# Refining a Minibinder Against a MarR-Family Regulator, One Edit at a Time

Target, a MarR-family transcriptional regulator from bacteria: MASRRAGPKREDKPSARASQAAGPAHRAAWSALASAHAAVVCALERAFAGASLPPLGWYEVLQALARAPEGSLRPRELVEHVNLSKSGLTRLLDRLEQAGLVERRRCPKDRRGYHVLLTAEGRRIYQRMRPLHDRTVREHLGAALDEQQASELAALLRKLAAGQRERAA
Binder at the start, an 83-residue minibinder: MEELIKKIANFIIVLNADVADGKEAEAGKMWKERLKKEGITPKEGFEIFKRALELVKKDPDYPKNEKNYEELKEIVKKIAEEE

Folding the sequences together gives this model.
Amino acid sequence: MASRRAGPKREDKPSARASQAAGPAHRAAWSALASAHAAVVCALERAFAGASLPPLGWYEVLQALARAPEGSLRPRELVEHVNLSKSGLTRLLDRLEQAGLVERRRCPKDRRGYHVLLTAEGRRIYQRMRPLHDRTVREHLGAALDEQQASELAALLRKLAAGQRERAA
Amino acid sequence: MEELIKKIANFIIVLNADVADGKEAEAGKMWKERLKKEGITPKEGFEIFKRALELVKKDPDYPKNEKNYEELKEIVKKIAEEE
């Protein structure tokens, strides 16, 4: 007869590890979030293509630069605003520069770095794309959610994004 | 040459947006400015434009609005003919 038979739960129990990883509701929420994002992206790409405007990825870089306080960002900062790998962003920046929408300028005080700047033409294209982008997002979400539901969703998503940042710190 | 054709292909995407918006004069101005920046004549530009347009039409990421591209092609052609 041993306390072994009534032994307490150990740190290596599989159910404890499974509950820490993700539950069914968390996986469902993640799947729904991914699907909803893909649907909105698809709607945006169709809207831009229908208006003969550049693809969403171009818009995302232009938007990040237009919102930057000095009208410029380093590639490291830019990669945080787009859903691309570092190499994918480099290829996109090459295309944007070839189109005349951005420039790369070396930092005088940082001999290895450069900033990406929005050109006047890049700002013009951004300003043409932004109303269509904002309208498309508003209409897509508004077809499914009323204002109260959209506000609740935004609050939940901000909570999720903030938690991710705190864990990385 | 191939690098210039790729540059112009990406630039065509921007010009196409202007044509779709009914801003043909703006597209023509931008084209002329780009020719000066690249150091090419309007006639050279038209030949490069035609090759670049083929790249744009094959690119799955770009709009398939052939009427707008044909309108842009006529603008570029007229500019080449003015010289």

MarR-family proteins bind DNA and control transcription. The site has a greasy centre, formed by the target's L53, P54, W58, L101 and I125, and a charged rim, where R95, R124 and R128 are positive and E121 is negative. The binder's first helix covers much of it: K7 and N10 lay near the target's Q98, I13 and V14 faced the greasy centre, and D18 and D21 paired with arginines. R34 on the second helix and a loop around residues 59 to 68 added further contacts.

Structures and outcomes here are all computed, not measured, and any of them could be wrong. Each step edited the working design, meaning the best one so far.

## Step 1: K7E

K7, on the binder's first helix, packed against the target's Q98. The edit replaced its positive charge with a negative one. E7 came out behind in the prediction, so K7 stayed. The model gave no trustworthy placement for the new side chain. Losing the longer lysine's packing on Q98 may have contributed.

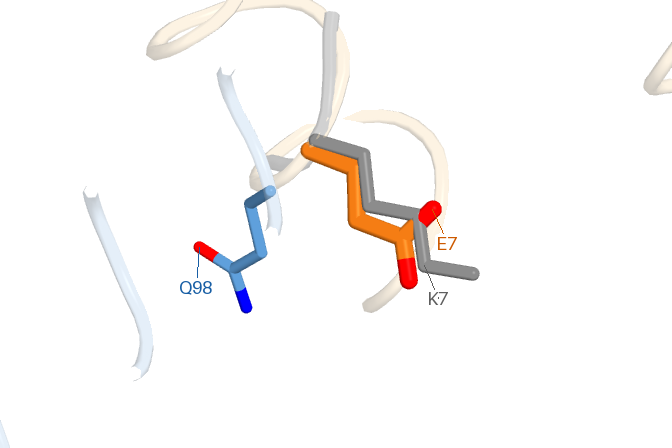
Close-up of K7E beside the target's Q98, with the old side chain in gray, the new one in orange and the target in blue. In every panel, a dashed line is a polar contact in that particular model; the text follows the consensus of the predictions, so the two can differ.

## Step 2: D18L/D21V/Y62V

Binder residue D18 formed salt bridges with the target's R124 and R128, though it also sat near the like-charged E121. D21 paired with R128, and Y62, in a loop, had no steady contact. All three became greasy. The trio was computed to be strongly unfavorable and was dropped. No reliable pose emerged, but removing two acids from beside arginines probably cost charge pairing. The edits cannot be judged separately.

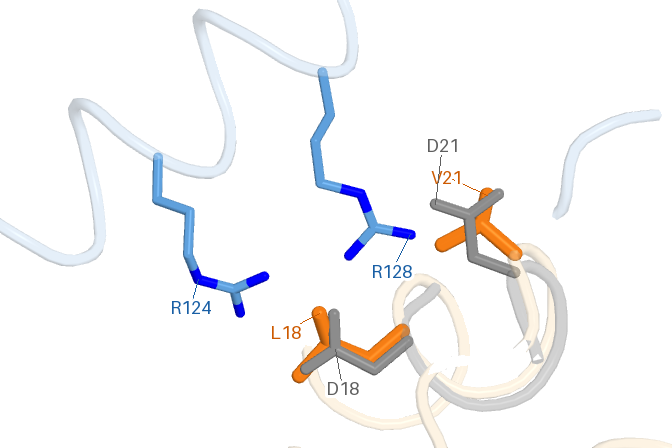
D18L and D21V near the target's R124 and R128, with the variant laid onto the earlier design's pose.

## Step 3: N10Q/R34S/Y62W

N10 hydrogen-bonded to the target's R95 and Q98 and packed on both, as well as on A99. R34's side chain hydrogen-bonded to the backbone of Q98, while Y62 again had no steady contact. The result was a large predicted loss, and the working design did not change. The new contacts could not be placed with confidence. Serine is much shorter than arginine, so the bond to Q98 was plausibly lost, but the blame cannot be divided.

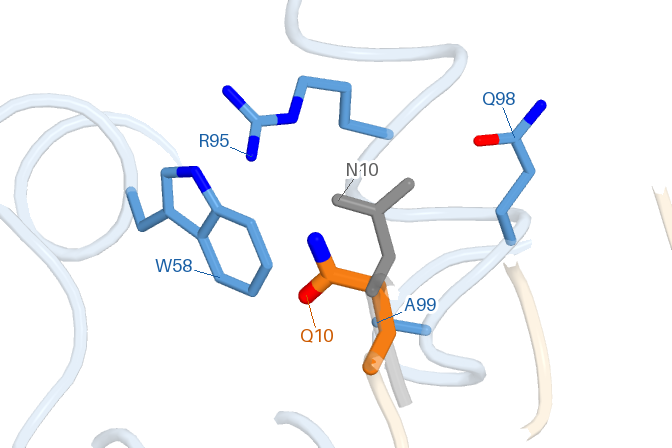
N10Q near the target's W58, R95, Q98 and A99, with the variant laid onto the earlier design's pose.

## Step 4: E3D

E3, on the first helix, had no steady contact with the target. Aspartate keeps the negative charge on a shorter side chain. By the score the two versions were about level, and E3 was retained. D3 made no steady contact either, which fits so small a change.

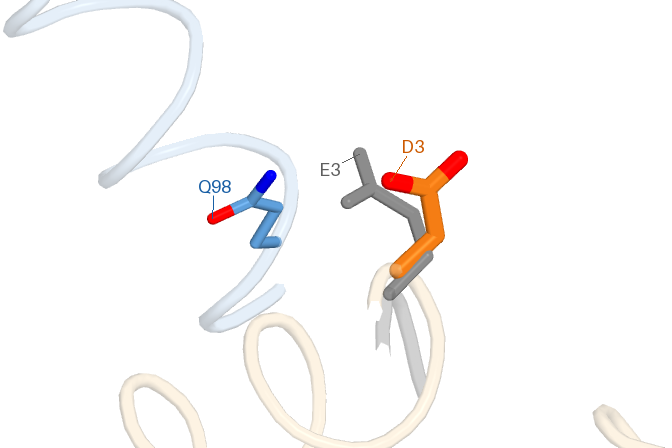
Close-up of E3D, with the target's Q98 drawn.

## Step 5: V14I

V14 packed on the target's L101 and I125. Isoleucine is also greasy and only slightly larger. The prediction barely separated the two, and V14 was kept. I14 packed on the same two residues, so this spot seems to accept either side chain.

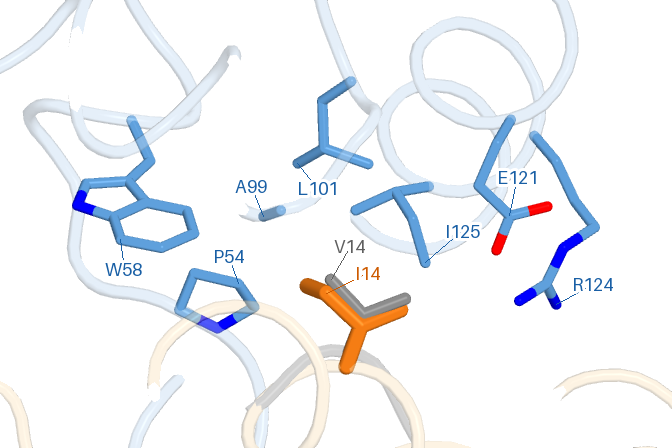
Close-up of V14I among the target's P54, W58, A99, L101, E121, R124 and I125.

## Step 6: N10Q

Here N10Q was tried alone. The asparagine still bonded to the target's R95 and Q98 and packed on them and A99. Glutamine ranked lower, and the edit was not carried forward. Its pose was uncertain. Both side chains carry the same polar group, so the extra length is the likelier problem.

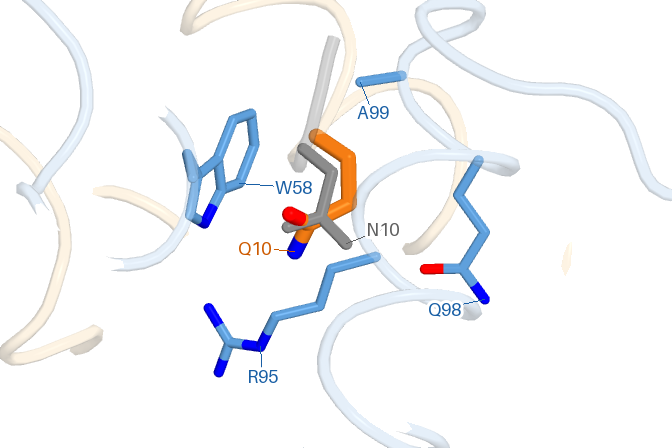
Close-up of N10Q near the target's W58, R95, Q98 and A99.

## Step 7: D18S/R34I/P63E

This set took the charge from D18, which paired with the target's R124 and R128, and from R34, which bonded to the backbone of Q98. It also put a charge at P63, a loop residue packed on the target's A49 and S52. The variant was far inferior by the score and was set aside. No dependable contacts were modelled. Lost polar partners at 18 and 34 may explain part of this, but the share of each edit is unknown.

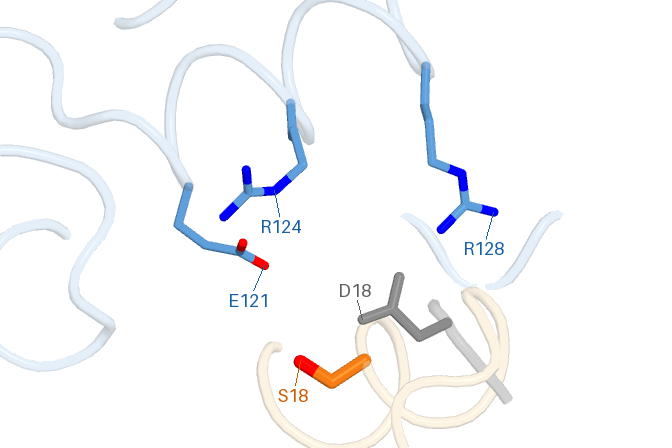
Close-up of D18S near the target's E121, R124 and R128.

## Step 8: A20Y

A20, on the first helix, made only slight contact with the target's A51 and S52. Tyrosine is far bulkier. The edit brought a predicted loss, and A20 remained. The tyrosine had no confident placement; there may be too little room for it.

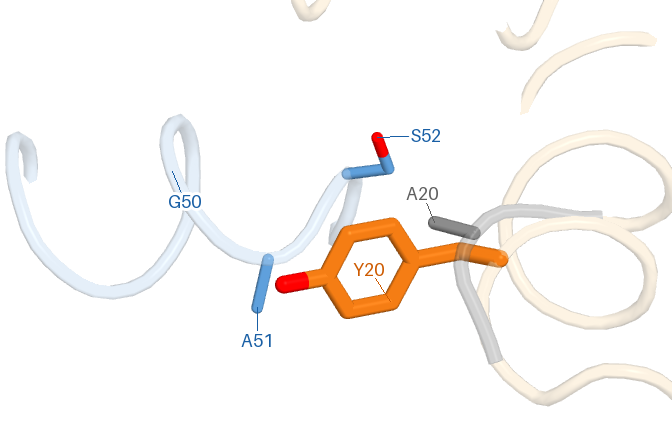
Close-up of A20Y near the target's G50, A51 and S52.

## Step 9: V14F

Position 14 was edited again, this time to a large aromatic residue. V14 still packed on the target's L101 and I125. Phenylalanine was computed to be heavily unfavorable, and valine stayed. The pose was unreliable. Since isoleucine had been tolerated, size or shape is a better suspect than greasiness.

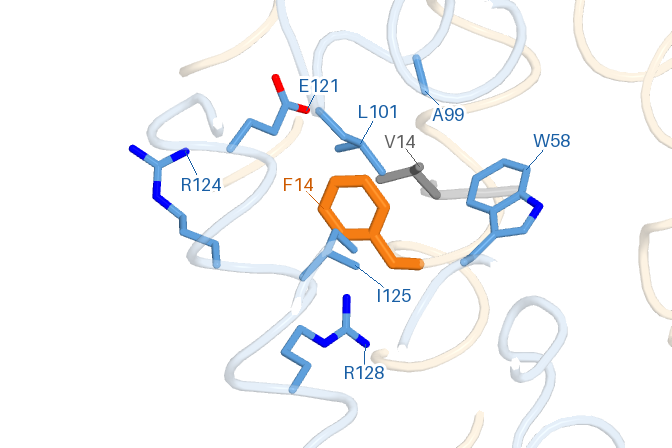
Close-up of V14F among the target's W58, A99, L101, E121, R124, I125 and R128.

## Step 10: D61I

D61, in a binder loop, lightly touched the target's P55 and R95. The edit exchanged its charge for a greasy side chain. Neither version came out clearly ahead, and D61 was kept. I61 touched the same residues just as lightly. Elsewhere, V14 gained packing on the target's E121 while N10 lost its hydrogen bond to R95, changes that may have offset each other.

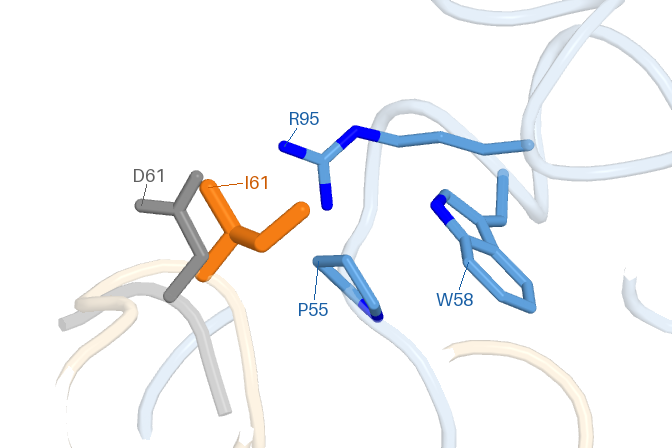
Close-up of D61I near the target's P55, W58 and R95.

## Step 11: E3I/F11P/V14P

E3 had no steady contact, F11 lightly touched the target's A99, and V14 packed on L101 and I125. Two of these edits put proline inside the first helix. The variant ranked far lower and was discarded. No contacts could be trusted. Proline commonly disrupts helices, which is a likely cause, though E3I was not tested apart.

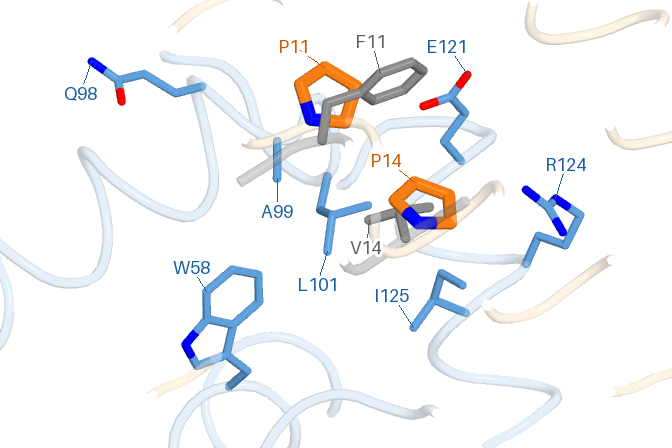
Close-up of F11P and V14P near the target's W58, Q98, A99, L101, E121, R124 and I125.

## Step 12: N10W/A17F/D18W

Three large aromatics entered the first helix together. N10 bonded to the target's R95 and Q98, A17 hydrogen-bonded to R128 through its own backbone, and D18 paired with R124 and R128. The prediction was a large loss, and all three edits were rejected. The model found no convincing pose. Added bulk and the loss of polar groups are both plausible reasons.

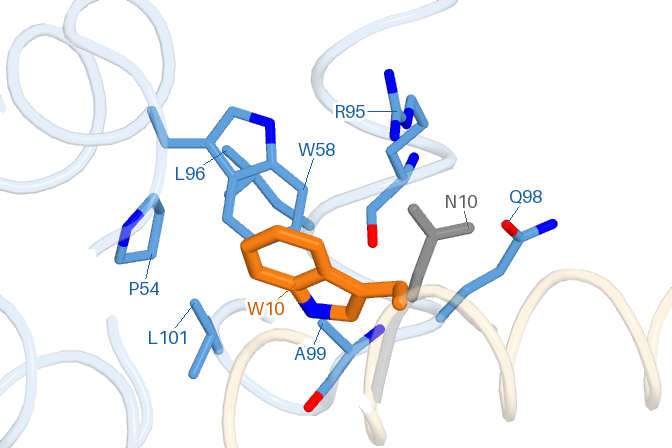
N10W near the target's P54, W58, R95, L96, Q98, A99 and L101, with the variant laid onto the earlier design's pose.

## Step 13: K7Q/D21E/P63V

K7 packed on the target's Q98, D21 paired with R128, and P63 packed on A49 and S52. The replacements were fairly mild, and D21E even kept its charge. Together they came out behind in the prediction, so the working design stood. The new contacts were uncertain. The extra length of E21 may have disturbed the pairing with R128, but nothing here isolates it.

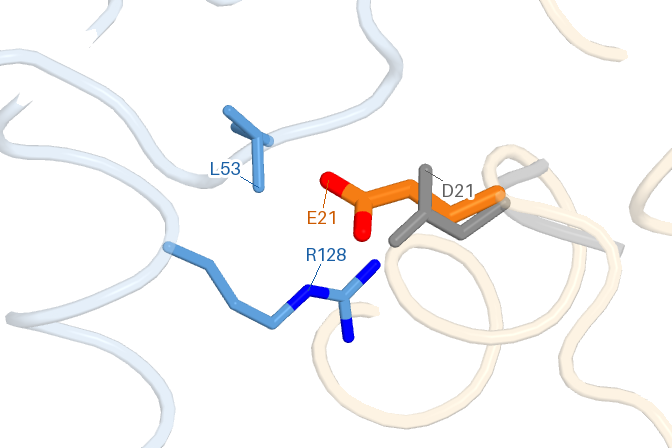
D21E near the target's L53 and R128, with the variant laid onto the earlier design's pose.

## Step 14: A17M

A17's recorded contact was a hydrogen bond from its backbone to the target's R128. Methionine adds a long, flexible, greasy side chain. It was superior by the score, and M17 became part of the working design. The new side chain packed on the target's L53, I125 and R128, while V14 lost its packing on I125 and D21 its packing on R128. Greasy contact in place of a tiny side chain probably explains the gain.

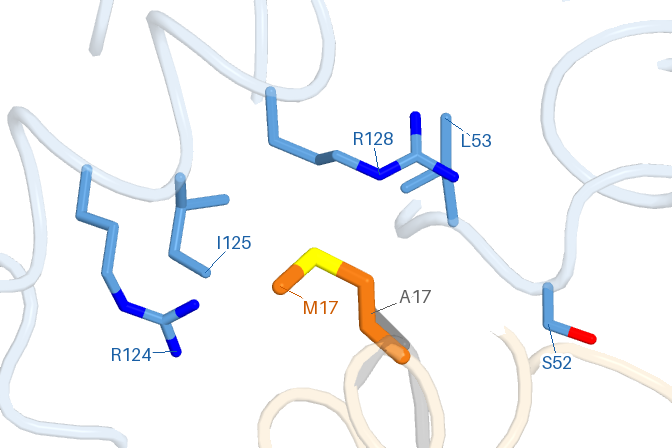
Close-up of A17M near the target's S52, L53, R124, I125 and R128.

## Step 15: N10K/F11Q/I13F

In the working design N10 hydrogen-bonded to the target's Q98 and packed on it, R95 and A99. F11 lightly touched A99, and I13 packed on P54 and W58. The three edits together were computed to be highly unfavorable, and none was adopted. No sound pose was found. K10 would bring a positive charge towards R95, a likely clash of charge, but the other edits could matter too.

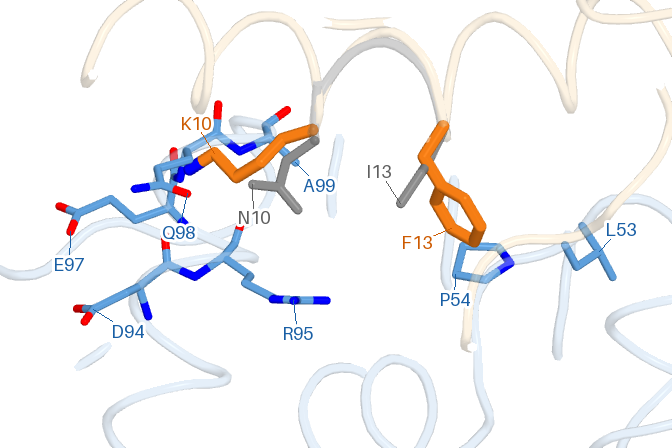
N10K and I13F near the target's L53, P54, D94, R95, E97, Q98 and A99, with the variant laid onto the earlier design's pose.

## Step 16: D18I/K23D/E71K

D18 now paired with the target's R124. K23, in a loop, and E71, on the fourth helix, had no steady contact. This combination ranked far higher, and all three edits were carried forward. I18 packed on the target's R128, D23 formed a salt bridge with R128, and V14 regained its packing on I125; K71 touched nothing steadily. An acid facing an arginine is a sensible source of gain, but the credit cannot be assigned to one edit.

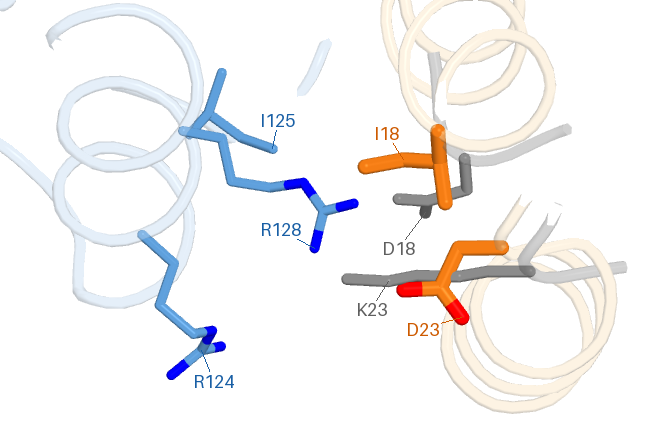
Close-up of D18I and K23D near the target's R124, I125 and R128.

## Step 17: E2S/M17A/D23K

E2, near the start of the first helix, had no steady contact. M17 packed on the target's L53, P54, I125, R128 and M129, and D23 held its salt bridge with R128. Two of these edits restored the starting residues. The variant fell far behind in the prediction, and the working design kept all three originals. A17 made only slight contacts, K23 and S2 made none that were steady, and I18 lost its packing on R128, although D21 gained some there. Lost greasy contact and lost charge pairing both fit the result.

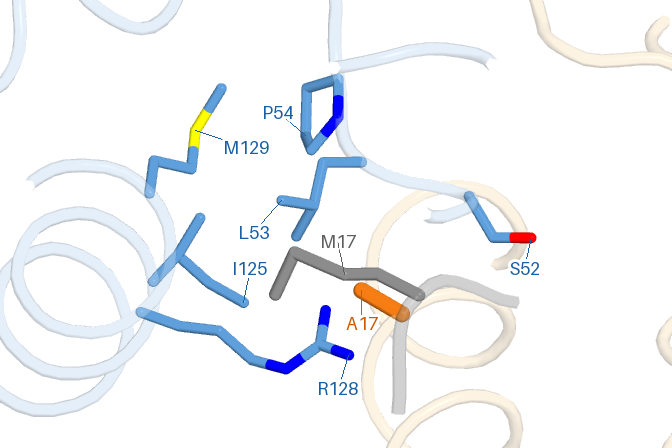
Close-up of M17A near the target's S52, L53, P54, I125, R128 and M129.

## Step 18: E2S

E2S was then tried alone, at a position with no steady target contact. It gave a predicted gain and was carried forward. The harm in the previous step therefore probably came from M17A, D23K or both. S2 still touched nothing steadily. Elsewhere, N10 gained packing on the target's W58, Y62's side chain bonded to the backbone of S52, and P63 lost its packing on S52. The contacts do not show how a change at residue 2 would cause this.

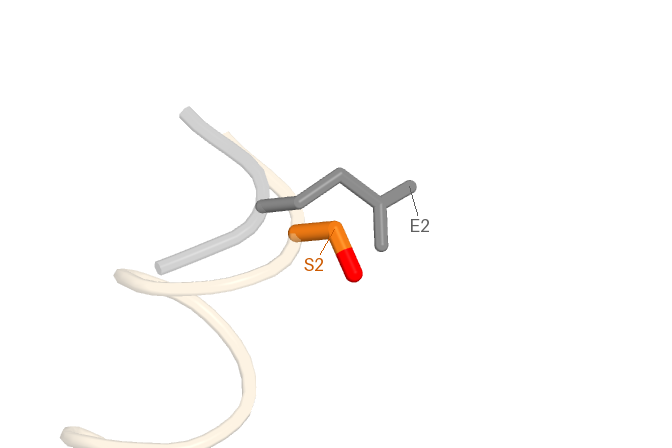
Close-up of E2S, where no target residue is close enough to be drawn.

## The final design

The last working design was the best overall, predicted to be far better than the start. It carries E2S, A17M, D18I, K23D and E71K.

Final binder: MSELIKKIANFIIVLNMIVADGDEAEAGKMWKERLKKEGITPKEGFEIFKRALELVKKDPDYPKNEKNYEKLKEIVKKIAEEE

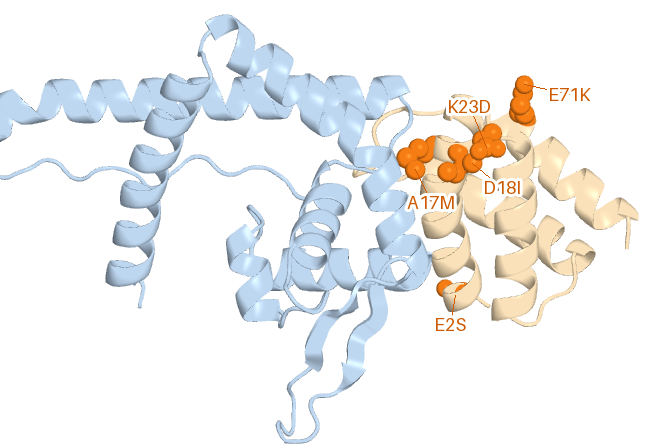
The whole final complex, with the target in pale blue, the binder in pale orange and the side chains that differ from the start as orange spheres.

## What this target wants from a binder

The predictions favor a first helix that fills the greasy centre without crowding it. Position 17 suits a long, flexible, greasy side chain: methionine was favored over alanine, while phenylalanine failed only in a group. Position 14 suits valine or isoleucine, not phenylalanine. I13 packs on the target's P54 and W58, and its one replacement was tested only alongside others.

Near the target's R95 and Q98, asparagine at position 10 is favored; glutamine alone was worse. K7 is preferred over glutamate beside Q98. R34 reaches the backbone of Q98 and A99, and both groups that replaced it did badly.

Around the target's R128, acids at 21 and 23 look useful, though neither was isolated. Position 18 is less certain: isoleucine belonged to a favored group, but leucine, serine and tryptophan appeared in failed ones, all before M17 was present.

The things to avoid are bulk at position 20, probably proline within the helix, and positive charge facing the target's arginines. Residues without direct contact still deserve testing, as E2S suggests, even when the model offers no clear reason.